# Reading the interface of a minibinder and a bacterial RNA-binding protein

The binder covered a surface of short strands and neighbouring loops on an RNA-binding protein from Alphaproteobacteria. This patch mixes nonpolar side chains and exposed backbone with several charged residues. The binder was a 69-residue helical miniprotein. All structures and outcomes described here came from a structure prediction model, and real binding may differ.

Target sequence: MTARGSHKGHAVAEGRHGGGAGDRRCVVSGRSLPRGGMIRFVVGPDRSLVADLDQRLPGRGLWAEARKEILAEAASGRHFPRALRGPVEVPPDLLRRVEAGLAARCGNLIGLARRAGATVAGFEKTRAALKGGTACLLIGARDGAADGRGKLAALASGIARAEGLTAAELGAVFGREGVVHVAVTDGRFAQRIAGELARLEGVRGGAGGQAEISGAA

Starting binder: MISKKDLEMIELLKELAKKLYEEREKGEDDNPPGNKEMFRDAMRIYGELFLKSEEAIEEFMKEVDEILK

Computed backbone of the complex, before any changes:
């Protein structure tokens, strides 16, 4: 199959109208939360659990919060069979699979933004974008030095900030050994990337899971 | 050539596709494709996840096309 990404309409999940179309119930916690901070699962042809990270597969969805502790508990296998009222093969490395898939998604989205001319990378270029008012999102490597992150965060008042990828993972997007700072300069890319980074950060044990991109513009 | 494992998986995917198409028509799907073309695209994604060769994917997609007739 050719690349499936060319037909994606990712920007449609905007259900913020209370318990409505956007909310899904977590099979682990029982909480109903916006789907944008959730991981959707479906059952494949061989009764295996499939992570539907793009939320694009048809079928009965099973949902879990994009949080490390939630997915670790989900991997025990009891929550999914109970919700299905039937057998399902839950991979013991469910958390690792979700993490890897989200990291790849984040890298791909940032790469699309780069090819569209909507990113700058590196401390000085990111600082210039922040000072110049063109930055819509400040991305930091989760393993970057606190000093550099703090200096740029101070310039990002009213601008969404996100972490989730390592410096090596960000570097791979830009063809460099490591990238610690990226600014996204297009609002639509910024919104999508921030949402996906929030899921990844939550799965990696940070304070993520729900998109936090509504900062003062 | 299509391996024995891929042939067996094509049969499982055919049954899944039939079930998913029926569930879509009944409103039981929480993420229904909006039209036949979108359903077809979604089935190709299932094929790519579970089949090892492009030949097997194309064989599965012929079965999807039959379901959509």
């Amino acid at each position: 199959m050719t690349a499936r990404g060319s037909h994606k309409g990712h920007a449609v999940a905007e259900g913020r109208h209370g318990g409505g179309a956007g909310d899904r119930r977590c099979v682990v916690s029982g909480r109903s939360l916006p789907r944008g901070g959730m991981i959707r699962f479906v059952v494949g042809p061989d009764r295996s659990l499939v992570a539907d990270l793009d939320q694009r597969l048809p079928g009965r969805g099973l949902w879990a919060e994009a949080r490390k502790e939630i997915l670790a508990e989900a991997a025990s296998g009891r929550h999914f069979p109970r919700a299905l009222r039937g057998p399902v093969e839950v991979p013991p490395d469910l958390l690792r699979r979700v993490e890897a898939g989200l990291a790849a998604r984040c890298g791909n989205l940032i790469g699309l933004a780069r090819r569209a001319g909507a990113t700058v990378a590196g401390f000085e270029k990111t600082r210039a974008a922040l000072k110049g008012g063109t930055a819509c999102l400040l991305i930091g490597a989760r393993d970057g030095a606190a000093d550099g992150r703090g200096k740029l965060a101070a310039l990002a008042s009213g601008i969404a900030r996100a972490e989730g990828l390592t410096a090596a993972e960000l570097g791979a997007v830009f063809g460099r050994e490591g990238v610690v700072h990226v600014a996204v300069t297009d609002g639509r890319f910024a919104q999508r990337i921030a949402g996906e980074l929030a899921r990844l950060e939550g799965v990696r044990g940070g304070a993520g899971g729900q998109a936090e991109i509504s900062g003062a513009a | 050539m299509i391996s024995k494992k891929d042939l067996e998986m094509i049969e499982l995917l055919k049954e899944l596709a039939k079930k998913l198409y029926e569930e879509r028509e009944k409103g039981e799907d929480d993420n229904p494709p909006g039209n036949k073309e979108m359903f077809r695209d979604a089935m190709r994604i299932y094929g790519e996840l579970f089949l090892k060769s492009e030949e097997a994917i194309e064989e599965f997609m012929k079965e999807v096309d039959e379901i959509l007739k």

In the starting model, the binder's first helix lay against the target's Pro45. The loop that followed ran past the target's Arg40 and its stretch from Gln55 to Gly61, and the second helix touched the target's Val42, Val50, Leu57 and Pro58. Each mutant was made from the best design so far and compared with it.

## The first helix and the loop that follows

L16T lowered computed binding. Leu16, in the binder's first helix, had rested on the target's Pro45, whereas threonine hardly reached it. The binder's Tyr46 also lost its packing on target Val42 and its hydrogen bond to the backbone of target Pro58. Threonine was probably too short to cover the proline ring, and the mutation was dropped.

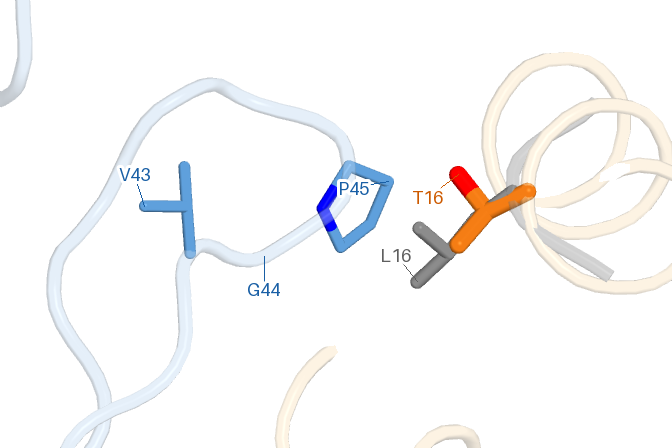
L16T beside the target's Val43, Gly44 and Pro45, with the old side chain in gray, the new one in orange and target residues in blue. Here and below, any dashes link polar atoms that lie close in one sampled model; only those that persist from model to model count as bonds in the text.

With N31S+L49F, computed binding fell. The binder's loop residue Asn31 had packed on target Arg40 and hydrogen-bonded to the backbone of target Gln55 and Leu57. Serine only grazed target Pro58, and the binder's Asp29 and Asp30 each lost a hydrogen bond to the target's backbone. In the second helix, Phe49 sat more firmly on target Val50 than leucine had. A loosened loop was the likelier cause, although the two mutations were not separated. Neither was kept.

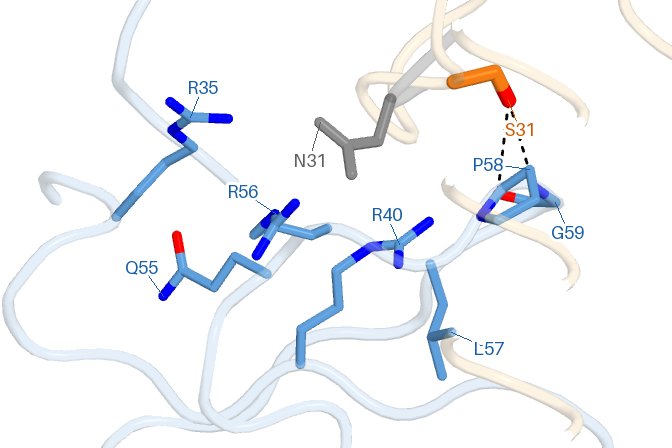
N31S near the target's Arg40 and its stretch from Gln55 to Gly59.

L16F+E22D raised computed binding and became the best design so far. Where the binder's Leu16 had covered only target Pro45, phenylalanine extended over Val43 and Gly44 too. The binder's Asn31 gained contacts with target Arg56, and its Phe50 with target Asp46, while its Met9 and Leu12 left Pro45. Binder position 22 had no steady target contact with either acid. A flat ring suits a surface of glycine and proline, so Phe16 was the plausible source of the gain, but both mutations went forward together.

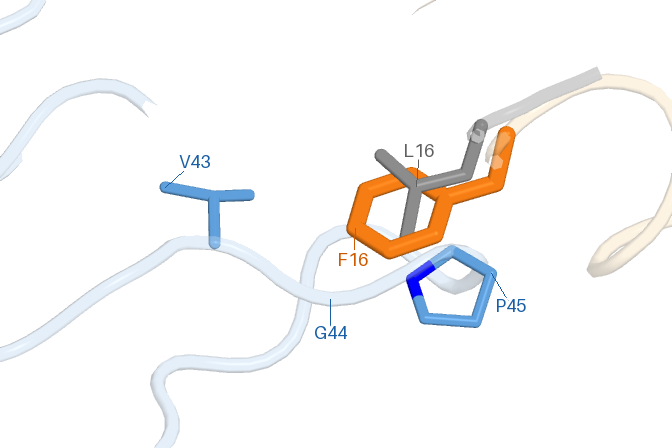
L16F against the target's Val43, Gly44 and Pro45.

Computed binding went up with D29L, which was carried forward as well. In the binder's loop, Asp29 had touched target Pro58 and Gly59 and hydrogen-bonded to the Gly59 backbone. Leucine kept only the Pro58 contact, and the binder's Leu20 eased away from that proline. Meanwhile the binder's Asp30 formed a backbone-to-backbone hydrogen bond with Gly59. The loop thus seemed to keep a polar link while presenting a nonpolar side chain, a better match for proline than a carboxylate.

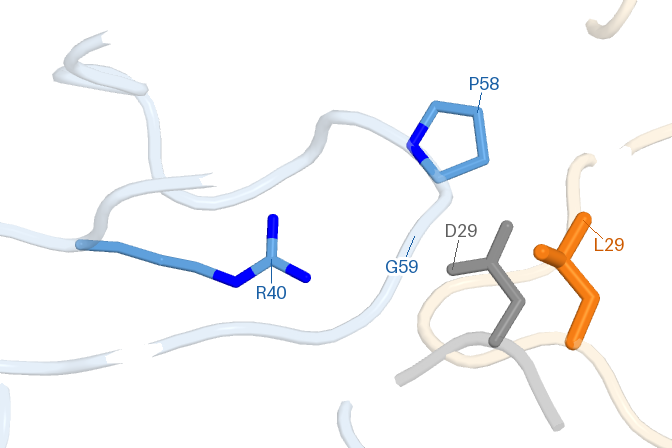
D29L next to the target's Pro58 and Gly59, with Arg40 also drawn.

## The binder's tip and its contacts with the target's prolines

M1G left computed binding about the same and was not adopted. Neither methionine nor glycine at the binder's amino terminus touched the target steadily, so there was apparently little to gain or lose.

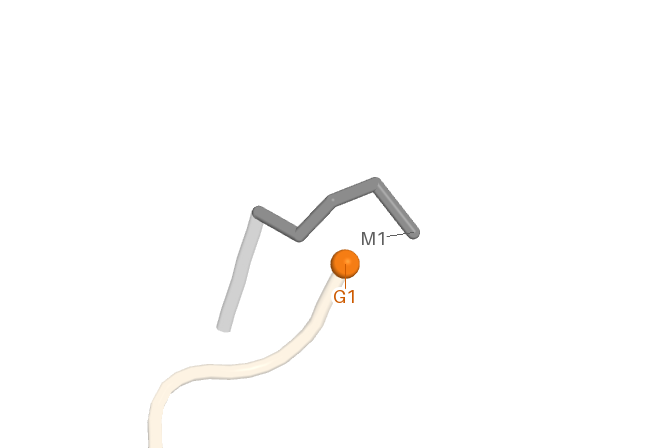
M1G, with no target residue close enough to draw.

L13F+P33V sent computed binding down and was discarded. Binder position 13 still packed on target Pro45, and position 33 on target Pro58. However, the binder's Asp30 lost its salt bridge with target Arg40, and its Phe50 came off Pro45. The bulkier Phe13 may have crowded its neighbours, or removing proline may have made the loop more flexible; this mutant could not distinguish the two.

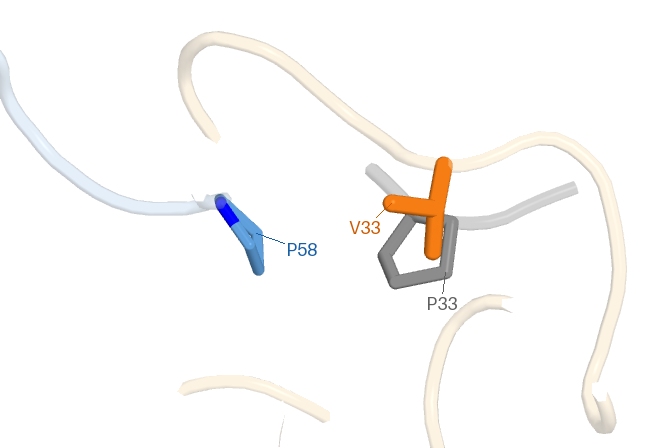
P33V beside the target's Pro58.

## Helix positions away from the target

E15K+I57V made no real difference to computed binding, and the best design so far stood. Binder positions 15 and 57, in the first and third helices, had no steady target contact before or after. That probably explains why even a charge reversal passed unnoticed.

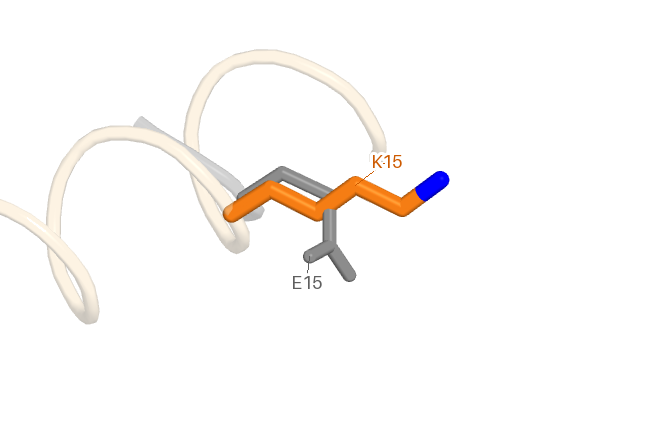
E15K, with no target residue near enough to show.

Computed binding also held level with E15P, which was not kept. Binder position 15 again stayed clear of the target. Proline usually disrupts a helix because it cannot donate a backbone hydrogen bond, so this result says little about whether the real binder would fold well.

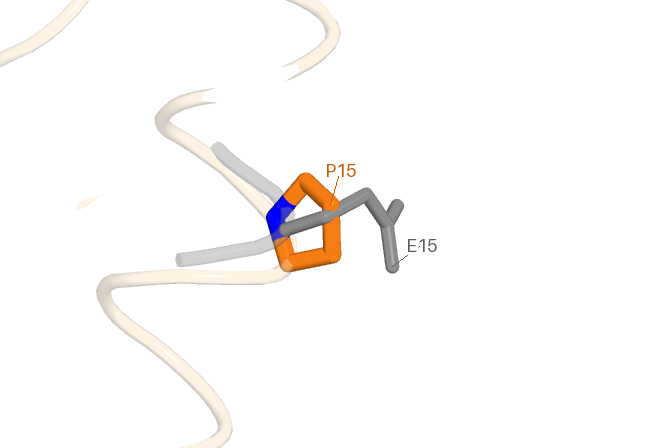
E15P, with no target residue within drawing range.

## Around the target's Pro45 and Arg40

For F16K+D30E, computed binding was essentially unchanged. Like phenylalanine, the binder's Lys16 lay on target Gly44 and Pro45, and it added a hydrogen bond to the backbone of target Val43. The binder's Glu30 lost the Arg40 salt bridge but kept the backbone bond to Gly59, touched Arg60 and hydrogen-bonded to the Gly61 backbone, all on the target. The binder's Leu12, Leu20 and Met43 also gained proline contacts. Gains and losses may have cancelled, with lysine's long hydrocarbon stem standing in for the ring. The pair was not adopted.

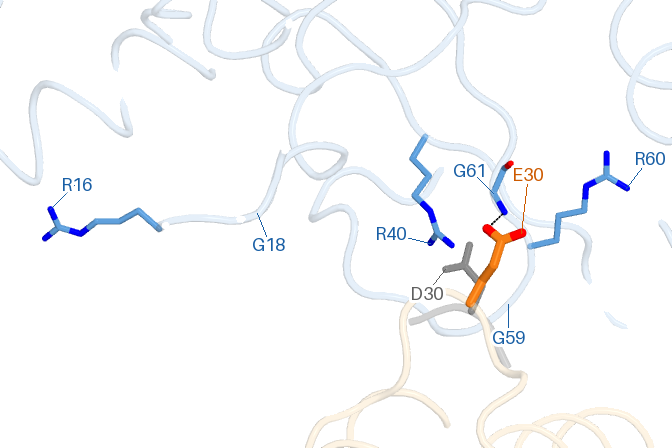
D30E among the target's Arg40, Gly59, Arg60 and Gly61.

M9D brought computed binding down. In the first helix, the binder's Met9 had been packing on target Asp46, and aspartate made no steady contact. Its shorter reach, perhaps together with repulsion between two acids, could account for the drop. Methionine stayed.

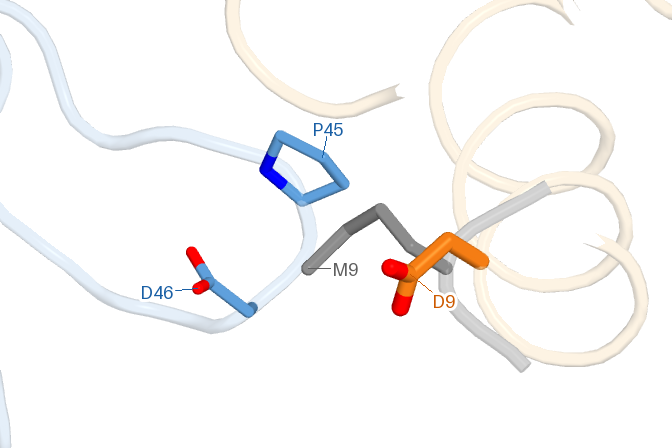
M9D near the target's Pro45 and Asp46.

L12I decreased computed binding and was set aside. The binder's Leu12 had touched target Asp46, and isoleucine touched both Asp46 and Pro45. Yet the binder's Met9 lost Asp46, and its Phe50 lost Gly44 and Asp46. Isoleucine branches closer to the backbone, which may have disturbed these neighbours: a contact gained at the mutated position can come with losses elsewhere.

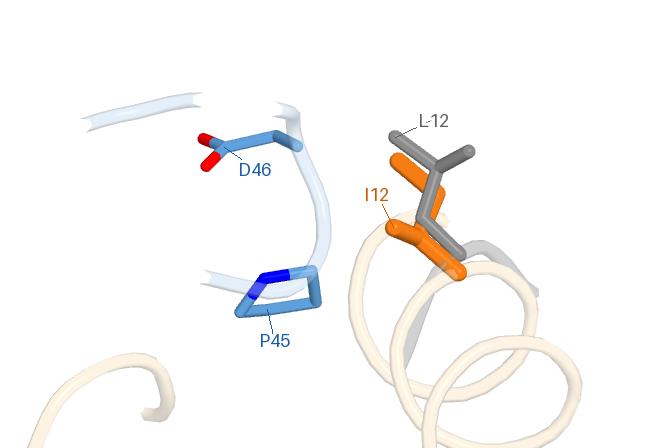
L12I against the target's Pro45 and Asp46.

## The second helix and the segments beside the target's Pro58

Computed binding fell sharply with A42D+Y46H, and the model could no longer place the binder with confidence. In the second helix, Ala42 had packed on target Pro58. Its neighbour Tyr46 had covered target Val42, Leu57 and Pro58 and hydrogen-bonded to the Pro58 backbone. Putting a charge and a smaller polar ring against this nonpolar patch was probably costly, though either mutation could have dominated. Both were discarded.

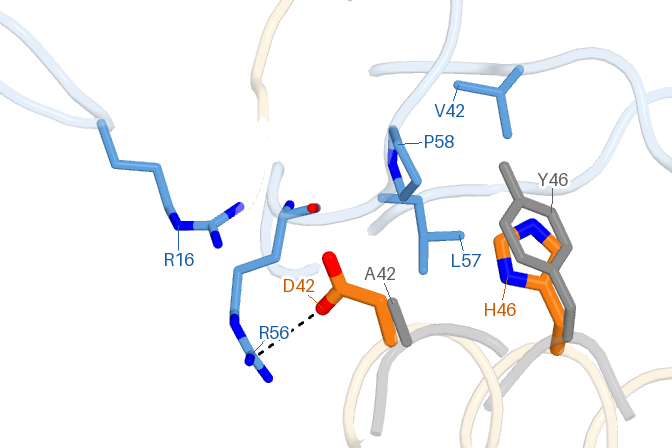
A42D+Y46H with the target's Val42, Arg56, Leu57 and Pro58.

F16L+L20F kept computed binding roughly where it was. Back at leucine, binder position 16 held target Pro45 but gave up Gly44. Binder position 20, which had only brushed target Pro58, now packed on Pro58 and Gly59. The binder's Leu12 and Met43 gained proline contacts, while its Asp30 lost the salt bridge with target Arg40. Moving the ring along the first helix may have traded one patch for another, and the best design so far was retained.

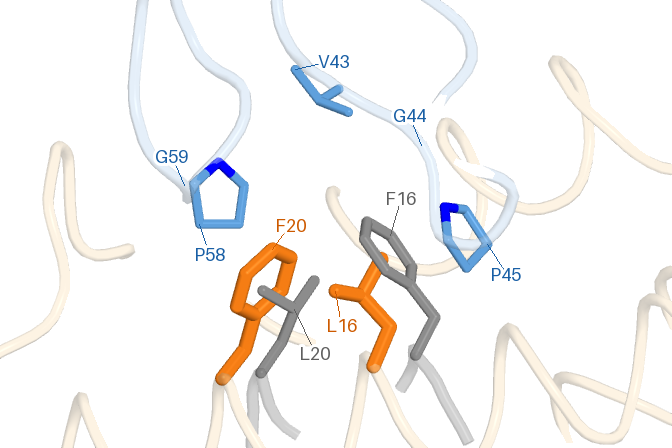
F16L+L20F alongside the target's Gly44, Pro45, Pro58 and Gly59.

N31D+F50W caused a large drop in computed binding and was not kept. The binder's Asp31 formed a salt bridge with target Arg35 but lost asparagine's packing on Arg56 and its hydrogen bonds to the Gln55 and Leu57 backbone. Aspartate lacks the amide that can donate such bonds. The binder's Asp30 also lost both its Arg40 and Gly59 links. Trp50 preserved phenylalanine's contacts with target Gly44, Pro45, Asp46 and Val50, adding a hydrogen bond to Asp46. The losses pointed to the loop, although tryptophan's bulk could not be ruled out.

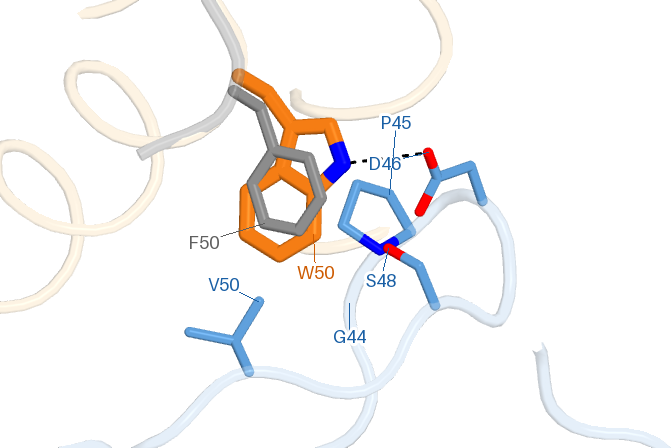
F50W among the target's Gly44, Pro45, Asp46, Ser48 and Val50.

With D30M, computed binding went down, so aspartate remained. The binder's Met30 kept the backbone bond to target Gly59 and touched Arg60, but could not form the salt bridge with Arg40. Other mutants had lost that bridge without a net penalty while keeping an acid here. Negative charge near the target's arginines may therefore have mattered more than one particular pairing.

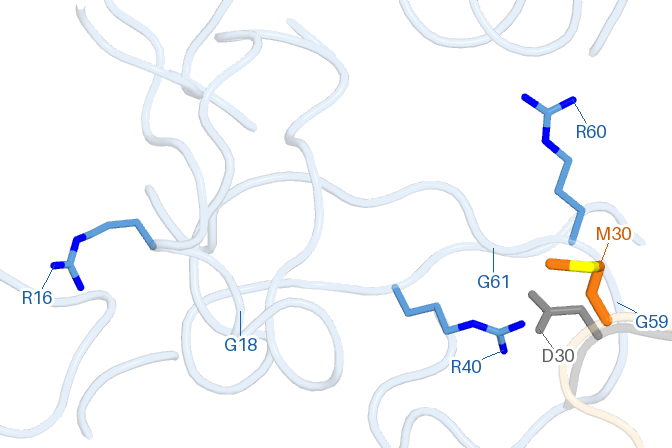
D30M near the target's Arg40, Gly59, Arg60 and Gly61.

## The interface as a whole

The best design overall carried L16F+E22D+D29L. It had higher computed binding than the starting binder and a confidently predicted interface.

Final binder: MISKKDLEMIELLKEFAKKLYDEREKGELDNPPGNKEMFRDAMRIYGELFLKSEEAIEEFMKEVDEILK

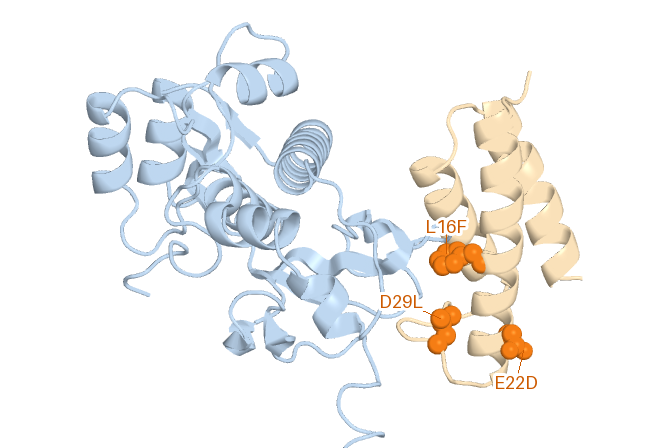
The whole final complex, with the target in pale blue, the binder in pale orange and side chains that differ from the start as orange spheres.

The predictions favored nonpolar cover for the target's two prolines. Around Pro45 and Asp46, that meant the binder's Met9, Leu12, Leu13 and Phe50, with a long or aromatic side chain at position 16. Around Pro58, it meant the binder's Leu29, Pro33, Ala42 and Tyr46. Between the two helices, the predictions favored an acid at binder position 30, near the target's arginines, and an asparagine at 31 to hydrogen-bond to the target's backbone.

They argued against threonine at binder position 16, aspartate at 9, isoleucine at 12 and methionine at 30. On the evidence of paired mutations only, they also discouraged replacing Asn31 or putting charged and more polar residues at 42 and 46. Changes at binder positions 1, 15 and 57, away from the target, offered no predicted benefit.